Interviewer: How does a small protein grip a helical surface where hydrophobic patches lie among charged and polar side chains? That is the problem at this site on the CID domain of human SR-related and CTD-associated factor 4.

The target sequence is: MDAVNAFNQELFSLMDMKPPISRAKMILITKAAIKAIKLYKHVVQIVEKFIKKCKPEYKVPGLYVIDSIVRQSRHQFGTDKDVFGPRFSKNITATFQYLYLCPSEDKSKIVRVLNLWQKNGVFKIEIIQPLLDMAAGTS

The starting minibinder, 69 residues long, is: MTPEQKELAKKAVEELKKDLPELKQFSDDLEIQKDYILLLIRLAVYENPKMEGVTEEVFDELVKIHKEN

Structure prediction before any mutation:
Amino acid sequence: MDAVNAFNQELFSLMDMKPPISRAKMILITKAAIKAIKLYKHVVQIVEKFIKKCKPEYKVPGLYVIDSIVRQSRHQFGTDKDVFGPRFSKNITATFQYLYLCPSEDKSKIVRVLNLWQKNGVFKIEIIQPLLDMAAGTS
Amino acid sequence: MTPEQKELAKKAVEELKKDLPELKQFSDDLEIQKDYILLLIRLAVYENPKMEGVTEEVFDELVKIHKEN
């Protein structure tokens, strides 16, 4: 729980900062998530809560947090051992409903991440395609 | 690579190498430090999508620079 509480504090401190978020801060958030891997379900819940509650300007930073955690975990532990990607996928539709509340100029950044996830096999097309279709519906 | 891609890669290396000393503070393990180098590049691609075409060149150069320190 101490590692999870440290992650929560690190993530939510983003709301005290003006985007764009520094690379150093993103590394600190990612490192804290990996440190809390034994409680990865709580880490994912915290990210989902942050994305739900944050102001529009933090939606893309929140998406970059998901991507940073998942891709770092895939590199450190192997794509078949990563627990974060599968866990994020459980509520990913709801999470993207909140992400698309971003400023209109940021919508293309969300789509770009989805396309990279598809290209790199981070999530199956059955998961990615509905999220891409959601972008067209929010125009 | 095109001349534009070569220039982009050089500029990206010069910018991102500034973050390399900080990686030693996060971990003593070189392979973990390399994983964070990939993270730096990934974040740069989101800031500048044209970097997608040069990520391998940028990674190789940053690892080389990092090992020399």
């Amino acid at each position: 729980m101490d590692a999870v509480n440290a992650f929560n504090q690190e993530l939510f401190s983003l709301m005290d900062m003006k985007p764009p978020i520094s690379r150093a801060k993103m590394i600190l958030i990612t490192k804290a998530a990996i440190k809390a891997i034994k409680l990865y379900k709580h880490v994912v819940q915290i990210v989902e809560k942050f994305i739900k509650k944050c102001k529009p300007e933090y939606k893309v930073p929140g998406l970059y947090v998901i991507d940073s955690i998942v891709r770092q975990s895939r590199h450190q532990f192997g794509t078949d051992k990563d627990v974060f990607g599968p866990r994020f996928s459980k509520n990913i539709t709801a999470t993207f409903q909140y992400l698309y509340l971003c400023p209109s100029e940021d919508k293309s950044k969300i789509v770009r991440v989805l396309n990279l996830w598809q290209k790199n096999g981070v999530f199956k097309i059955e998961i990615i395609q509905p999220l891409l279709d959601m972008a067209a519906g929010t125009s | 690579m095109t001349p534009e891609q070569k220039e982009l890669a050089k500029k990206a290396v010069e910018e991102l190498k500034k973050d390399l000393p900080e990686l030693k503070q996060f971990s003593d393990d070189l392979e973990i430090q390399k994983d964070y180098i990939l993270l730096l590049i990934r974040l740069a691609v989101y800031e500048n999508p044209k970097m997608e075409g040069v990520t391998e060149e940028v990674f190789d150069e940053l690892v080389k620079i990092h090992k020399e320190n």

Designer: It has to cover the hydrophobic patches without leaving buried charges unpaired. Every structure and binding effect discussed here is computed, not measured. The binder's second helix lies across the site, its first helix meets target Arg23, Ile27 and Lys31, and its third reaches target Arg112 and Lys119. Each variant is made from the working design, meaning the best so far.

Interviewer: Binder Pro49, in the third helix, rests against target Arg112. Would P49S bind any differently from the starting design?

Designer: Yes, more weakly, by prediction. The variant has no reliable modelled pose, so I can only suggest that proline's rigid ring helps shape the junction between helices.

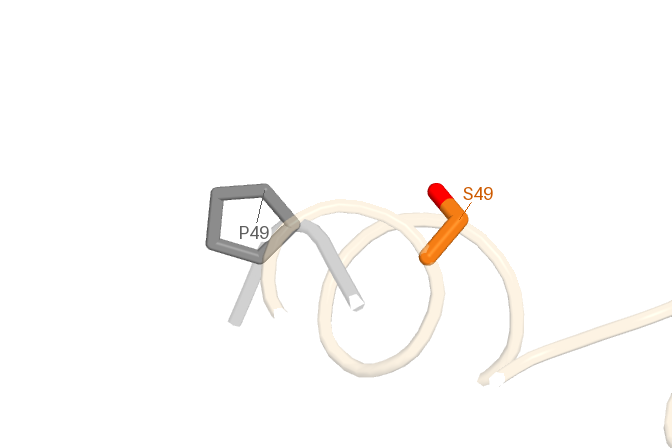
P49S, with the old binder laid onto the new pose, shows the old side chain in gray and the new in orange, with no target residue (otherwise blue) near enough to draw. Each close-up shows one of several predicted models, with close polar atoms joined by dashes; the text counts only contacts that most of the models share.

Interviewer: In the binder's first helix, Glu15 forms a salt bridge with target Arg23, and Glu22 grazes target Ala24. Is binding lost with E15T plus E22N?

Designer: No, predicted binding is preserved, and the working design stays. That salt bridge may be dispensable, though the new pose is too uncertain to tell.

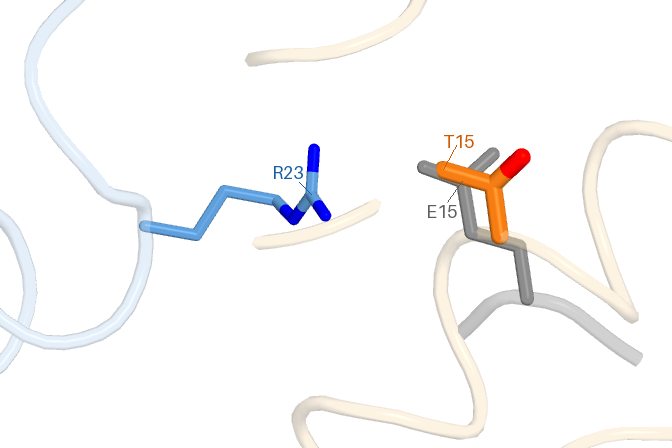
E15T is shown with target Arg23.

Interviewer: Binder Tyr46, in the second helix, touches target Tyr64, Asp67, Val113 and Leu116, with a hydrogen bond to Asp67 and a backbone one to Arg112. Does Y46I improve on the working design?

Designer: Yes, predicted binding improves greatly, and Y46I is carried forward. Ile46 keeps the Tyr64 and Asp67 packing and the backbone bond. Binder Glu47 trades its salt bridge with target Arg23 for a hydrogen bond to Tyr64. A compact hydrophobic side chain probably lets this end of the helix seat better.

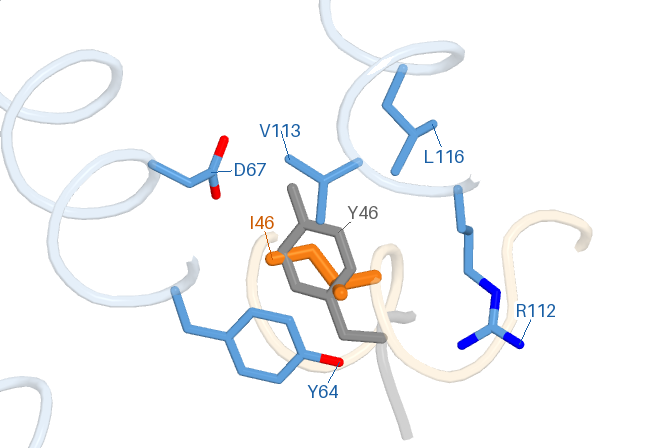
Y46I is shown with target Tyr64, Asp67, Arg112, Val113 and Leu116.

Interviewer: Binder Leu40, midway along that helix, lies against target Arg23 and Ile27. True or false: L40P would cost some binding.

Designer: False; modelled binding is retained, though the change isn't kept. Pro40 only brushes those residues, while binder Leu23 picks up Ile27. That may compensate, but the tolerance is surprising, since proline usually disrupts helices.

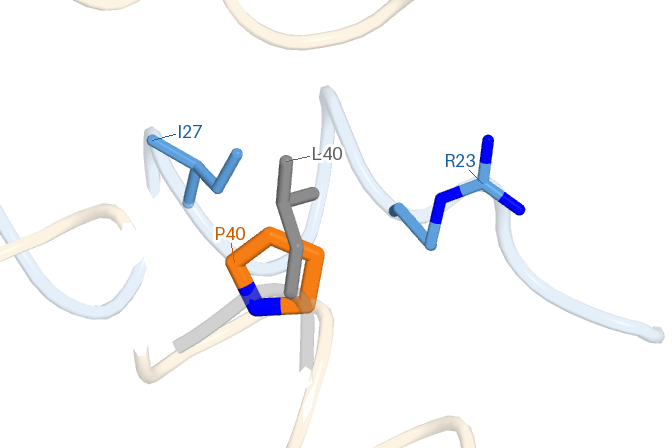
L40P is shown with target Arg23 and Ile27.

Interviewer: Binder Glu15 pairs with target Arg23, and binder Ile46 sits against target Tyr64 and Asp67. So if I introduce E15W and I46R, does binding go down?

Designer: Yes, it drops sharply in the prediction, and no dependable pose emerges. A long, charged arginine may fit poorly where isoleucine sat, but the tryptophan could also be responsible.

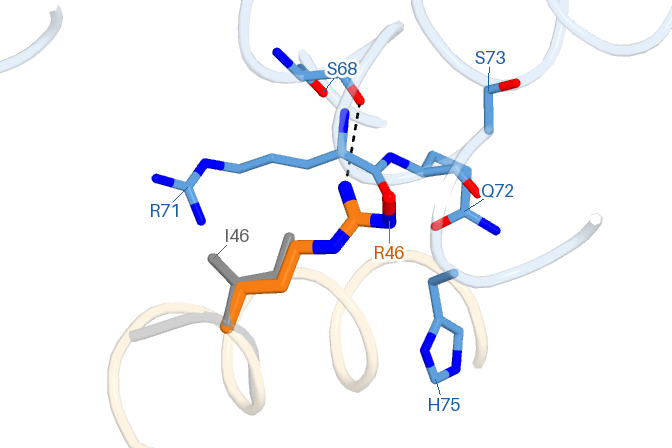
I46R is shown with target Ser68, Arg71, Gln72, Ser73 and His75, the old binder laid onto the new pose.

Interviewer: Back at binder Pro49, against target Arg112, would P49Y make any difference?

Designer: Yes, predicted binding is far weaker, and the pose is uncertain. Both a small polar residue and a large aromatic one fall short, which points toward proline's backbone constraint.

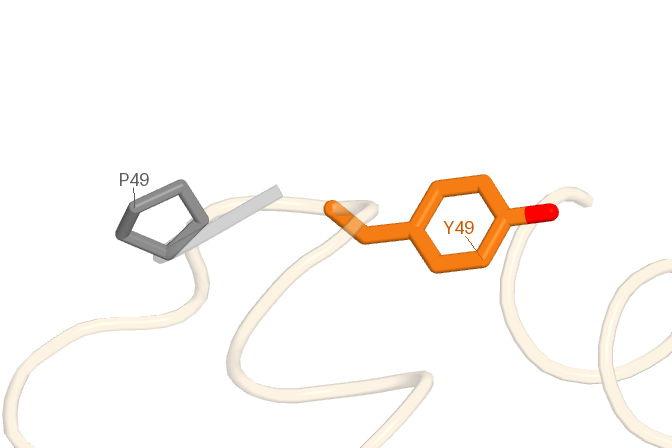
P49Y is shown with the old binder laid onto the new pose and no target residue within drawing range.

Interviewer: In the second helix, binder Asp35 hydrogen-bonds to target His75, and binder Leu43 contacts target Arg23 and Met26. Is binding lost with D35H plus L43E?

Designer: Yes, computed binding declines steeply, and the binder shifts. His35 now meets target Ile27 and Thr30. Glu43 forms a salt bridge with Arg23, while binder Glu15 loses its own. Putting a charge in a hydrophobic position may drive the shift, though the two changes can't be separated.

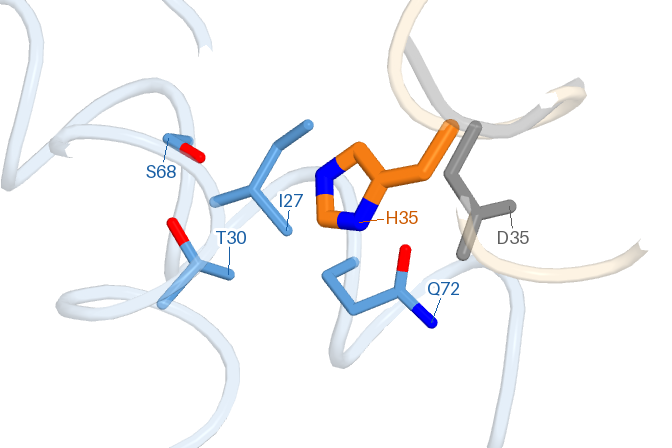
D35H is shown with target Ile27, Thr30, Ser68 and Gln72, the old binder laid onto the new pose.

Interviewer: Take binder Asp35 alone, with its packing and hydrogen bond to target His75. Compared with the working design, does D35G improve binding?

Designer: Yes, predicted binding improves, so D35G joins Y46I. Gly35 and binder Glu31 both make backbone hydrogen bonds with His75. Removing the side chain plausibly lets the helix approach more closely, outweighing glycine's usual cost to helix stability.

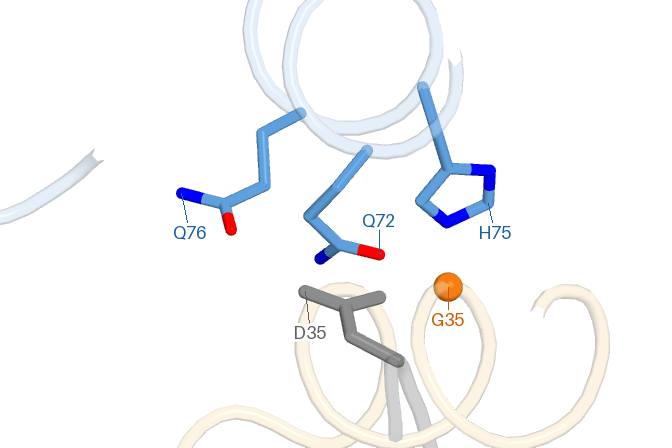
D35G is shown with target Gln72, His75 and Gln76.

Interviewer: Binder Gly35 has just that backbone bond to target His75. True or false: G35R would cost some binding.

Designer: True, modelled binding weakens. Arg35 leans on target Gln76 and loses the His75 bond, consistent with this spot favoring close backbone approach over a long side chain.

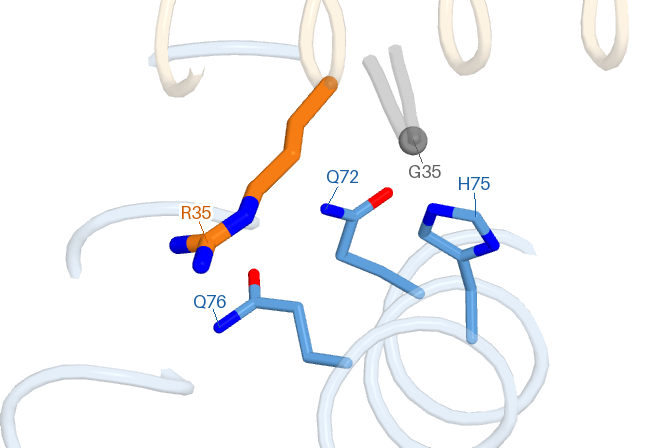
G35R is shown with target Gln72, His75 and Gln76.

Interviewer: A turn earlier, binder Ile32 touches target Gln76 and has a backbone hydrogen bond with Gln72. If I introduce I32Q, does binding go down?

Designer: No, it is predicted to hold steady, and Ile32 stays. Glutamine keeps the Gln76 contact without the backbone bond, suggesting that this polar edge doesn't require a hydrophobic partner.

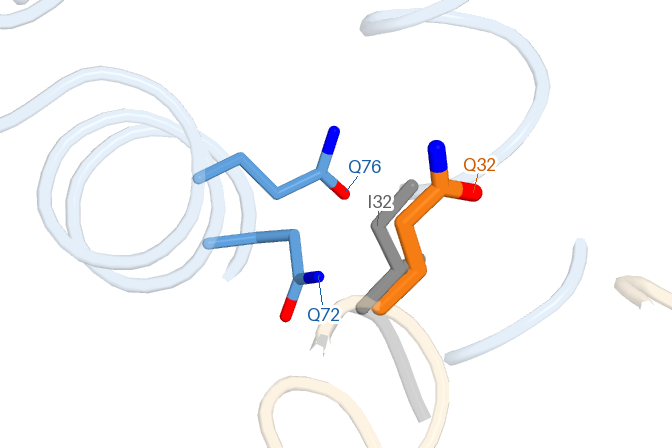
I32Q is shown with target Gln72 and Gln76.

Interviewer: Binder Leu16, in the first helix, touches target Arg23, while binder Leu43 nestles among target Arg23, Met26 and Tyr64. Would L16Q with L43Y bind any differently?

Designer: Yes, much more weakly in the model. Gln16 still touches Arg23. Tyr43 hydrogen-bonds to the backbone of target Tyr64 and Ser68 but leaves Met26, and binder Glu15 loses its salt bridge. The added hydrogen bonds apparently can't replace a good hydrophobic fit, though either change could be at fault.

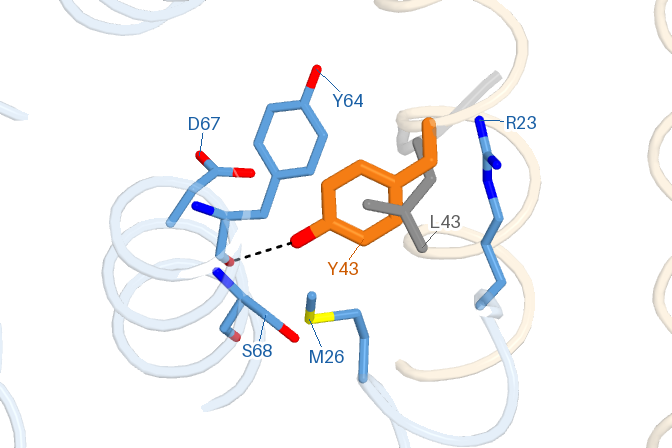
L43Y is shown with target Arg23, Met26, Tyr64, Asp67 and Ser68.

Interviewer: Binder Glu47, late in the second helix, hydrogen-bonds to target Tyr64 and forms a salt bridge with Lys109. Is binding lost with E47M?

Designer: Yes, predicted binding falls a long way, with no trustworthy pose. Methionine can't reproduce those polar interactions, so the carboxylate likely serves as an anchor.

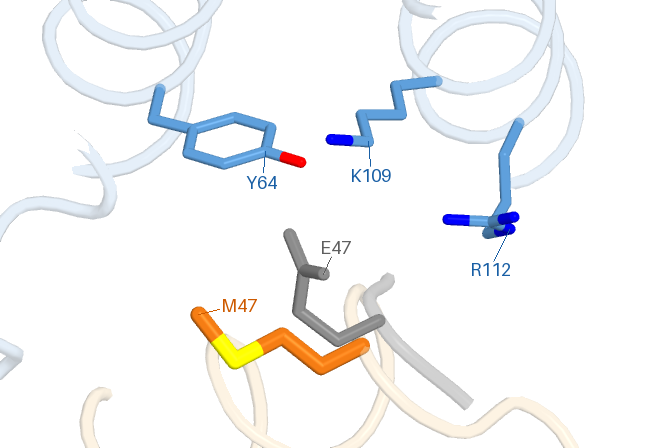
E47M is shown with target Tyr64, Lys109 and Arg112.

Interviewer: Binder Tyr36, in the same helix, spans target Ile27, Thr30, Lys31 and Gln72. Does Y36L bind better than the working design?

Designer: No, computed binding is on a par, so Tyr36 stays. Leu36 keeps only the packing and backbone bond with Gln72. Binder Phe26 gains target Thr30, so neighbors may make up for the missing ring.

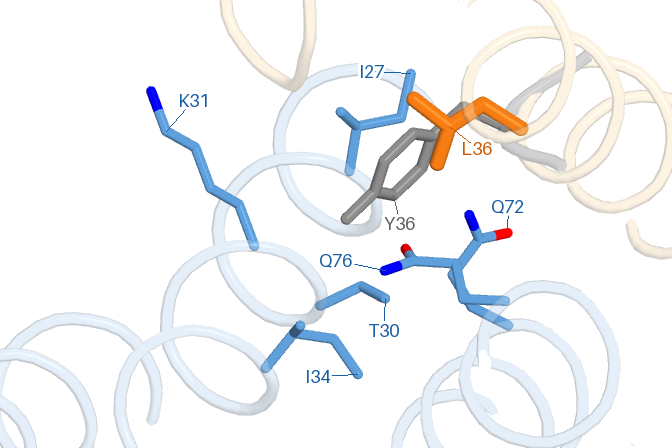
Y36L is shown with target Ile27, Thr30, Lys31, Ile34, Gln72 and Gln76.

Interviewer: True or false: P49A, replacing the binder proline beside target Arg112, would cost some binding.

Designer: True, and the predicted loss is large. The pose is unreliable, but since even helix-friendly alanine can't substitute, proline's particular geometry seems to matter.

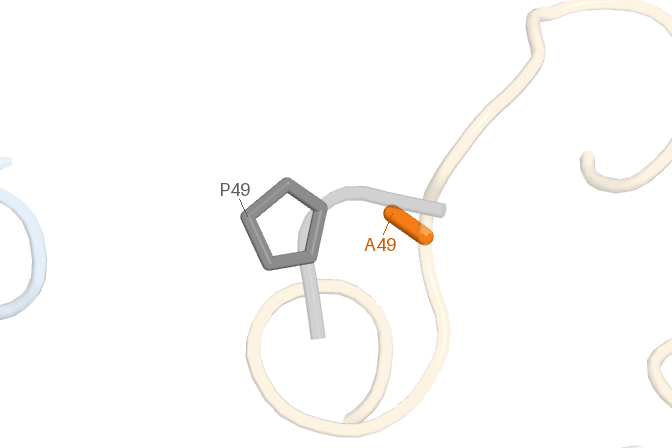
P49A is shown with the old binder laid onto the new pose and no target residue near enough to draw.

Interviewer: In the first helix, binder Lys6 has no lasting target contact, while Phe26 covers target Ile27, Leu28 and Lys31. If I introduce K6R and F26A, does binding go down?

Designer: No, it goes up in the prediction, and both changes are carried forward. Arg6 has no lasting contact either, and Ala26 only skims Ile27 and Lys31. Binder Glu22 now reaches target Ala24 and Ile27, and binder Gln25 gains a backbone hydrogen bond with Lys31. Losing the ring may let the helix settle, but neither change is isolated.

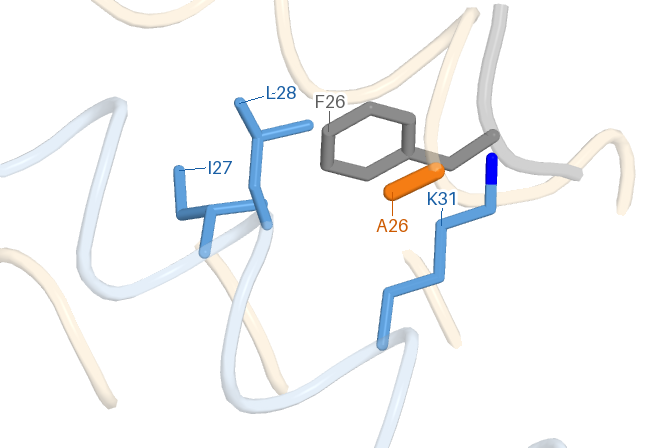
F26A is shown with target Ile27, Leu28 and Lys31.

Interviewer: Given that backbone bond between binder Gln25 and target Lys31, would Q25K bind any differently?

Designer: No, essentially no differently, by prediction, and Gln25 stays. Lysine keeps the bond, which presumably depends little on the side chain.

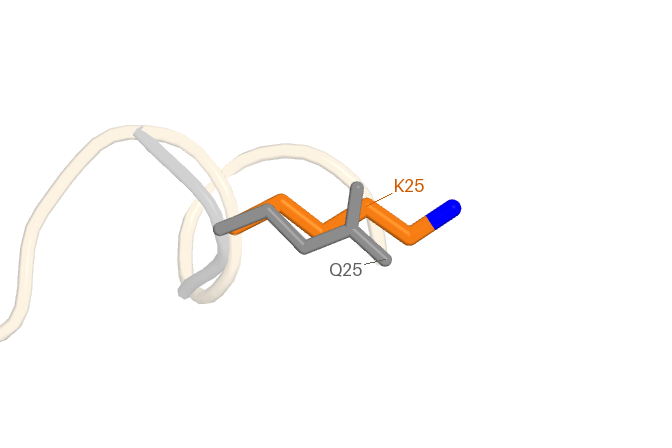
Q25K is shown with no target residue close enough to draw.

Interviewer: Binder Ile46 now contacts target Tyr64 and Val113, with its backbone bond to Arg112. Is binding lost with the reversal I46Y?

Designer: Yes, modelled binding declines. Tyrosine adds packing with target Asp67 and Leu116 and hydrogen bonds to Asp67 and Arg71, but binder Arg42 loses its packing against Asp67. The larger ring probably gains its contacts at the expense of the overall fit.

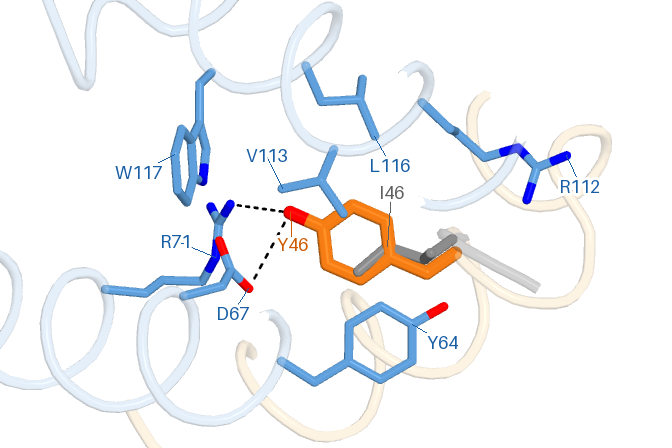
I46Y is shown with target Tyr64, Asp67, Arg71, Arg112, Val113, Leu116 and Trp117.

Interviewer: Binder Arg42, in the second helix, forms a salt bridge with target Asp67, hydrogen-bonds to Asn120, and touches Leu116 and the like-charged Arg71. Binder Pro49 still meets target Arg112. Does R42H with P49E improve on the working design?

Designer: No, predicted binding declines. His42 hydrogen-bonds to Asp67 and Arg71 but lacks the salt bridge and the Asn120 bond, and Glu49 scarcely reaches Arg112. Losing proline could explain the decline alone, so histidine's effect is unclear.

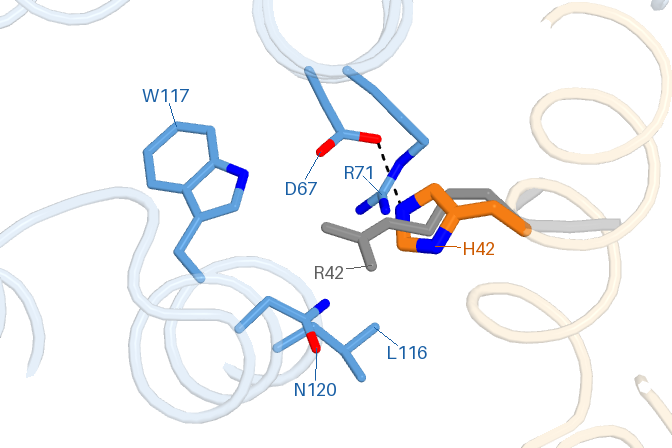
R42H is shown with target Asp67, Arg71, Leu116, Trp117 and Asn120.

Interviewer: Which design comes out best overall?

Designer: The one carrying K6R, F26A, D35G and Y46I. It is predicted to bind far better than the start, with a confidently modelled interface.

Its sequence is: MTPEQRELAKKAVEELKKDLPELKQASDDLEIQKGYILLLIRLAVIENPKMEGVTEEVFDELVKIHKEN

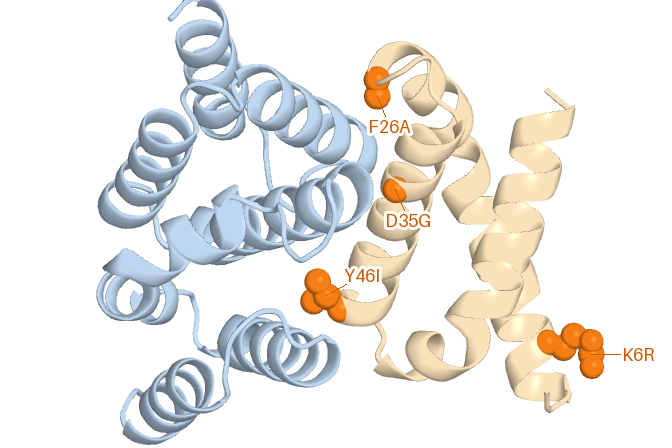
The whole final complex shows the target in pale blue and the binder in pale orange, with side chains that differ from the start as orange spheres.

Interviewer: So what does this target want from a binder?

Designer: The predictions favor a closely seated second helix with aliphatic side chains at its center: binder Leu39 against target Thr30 and Ser68, Leu43 against target Met26 and Tyr64, and Ile46 against target Tyr64 and Val113. They favor glycine at binder position 35 beside target His75, a carboxylate at 47 for target Tyr64 and Lys109, and proline at 49.

Around that core, binder Arg42 pairs with target Asp67, and binder Glu15, Leu16 and Asp19 surround target Arg23, though none is shown to be individually essential. Binder positions 25, 32, 36 and 40 tolerate the substitutions tried, and alanine at 26 is favored when paired with K6R.

The predictions argue against replacing Pro49, removing the charge at 47, or placing arginine at 35 or tyrosine at 46. Charged or aromatic residues at 43 also look unfavorable, though only from paired changes. Overall, they favor side chains that let the helices settle over those that simply make more contacts.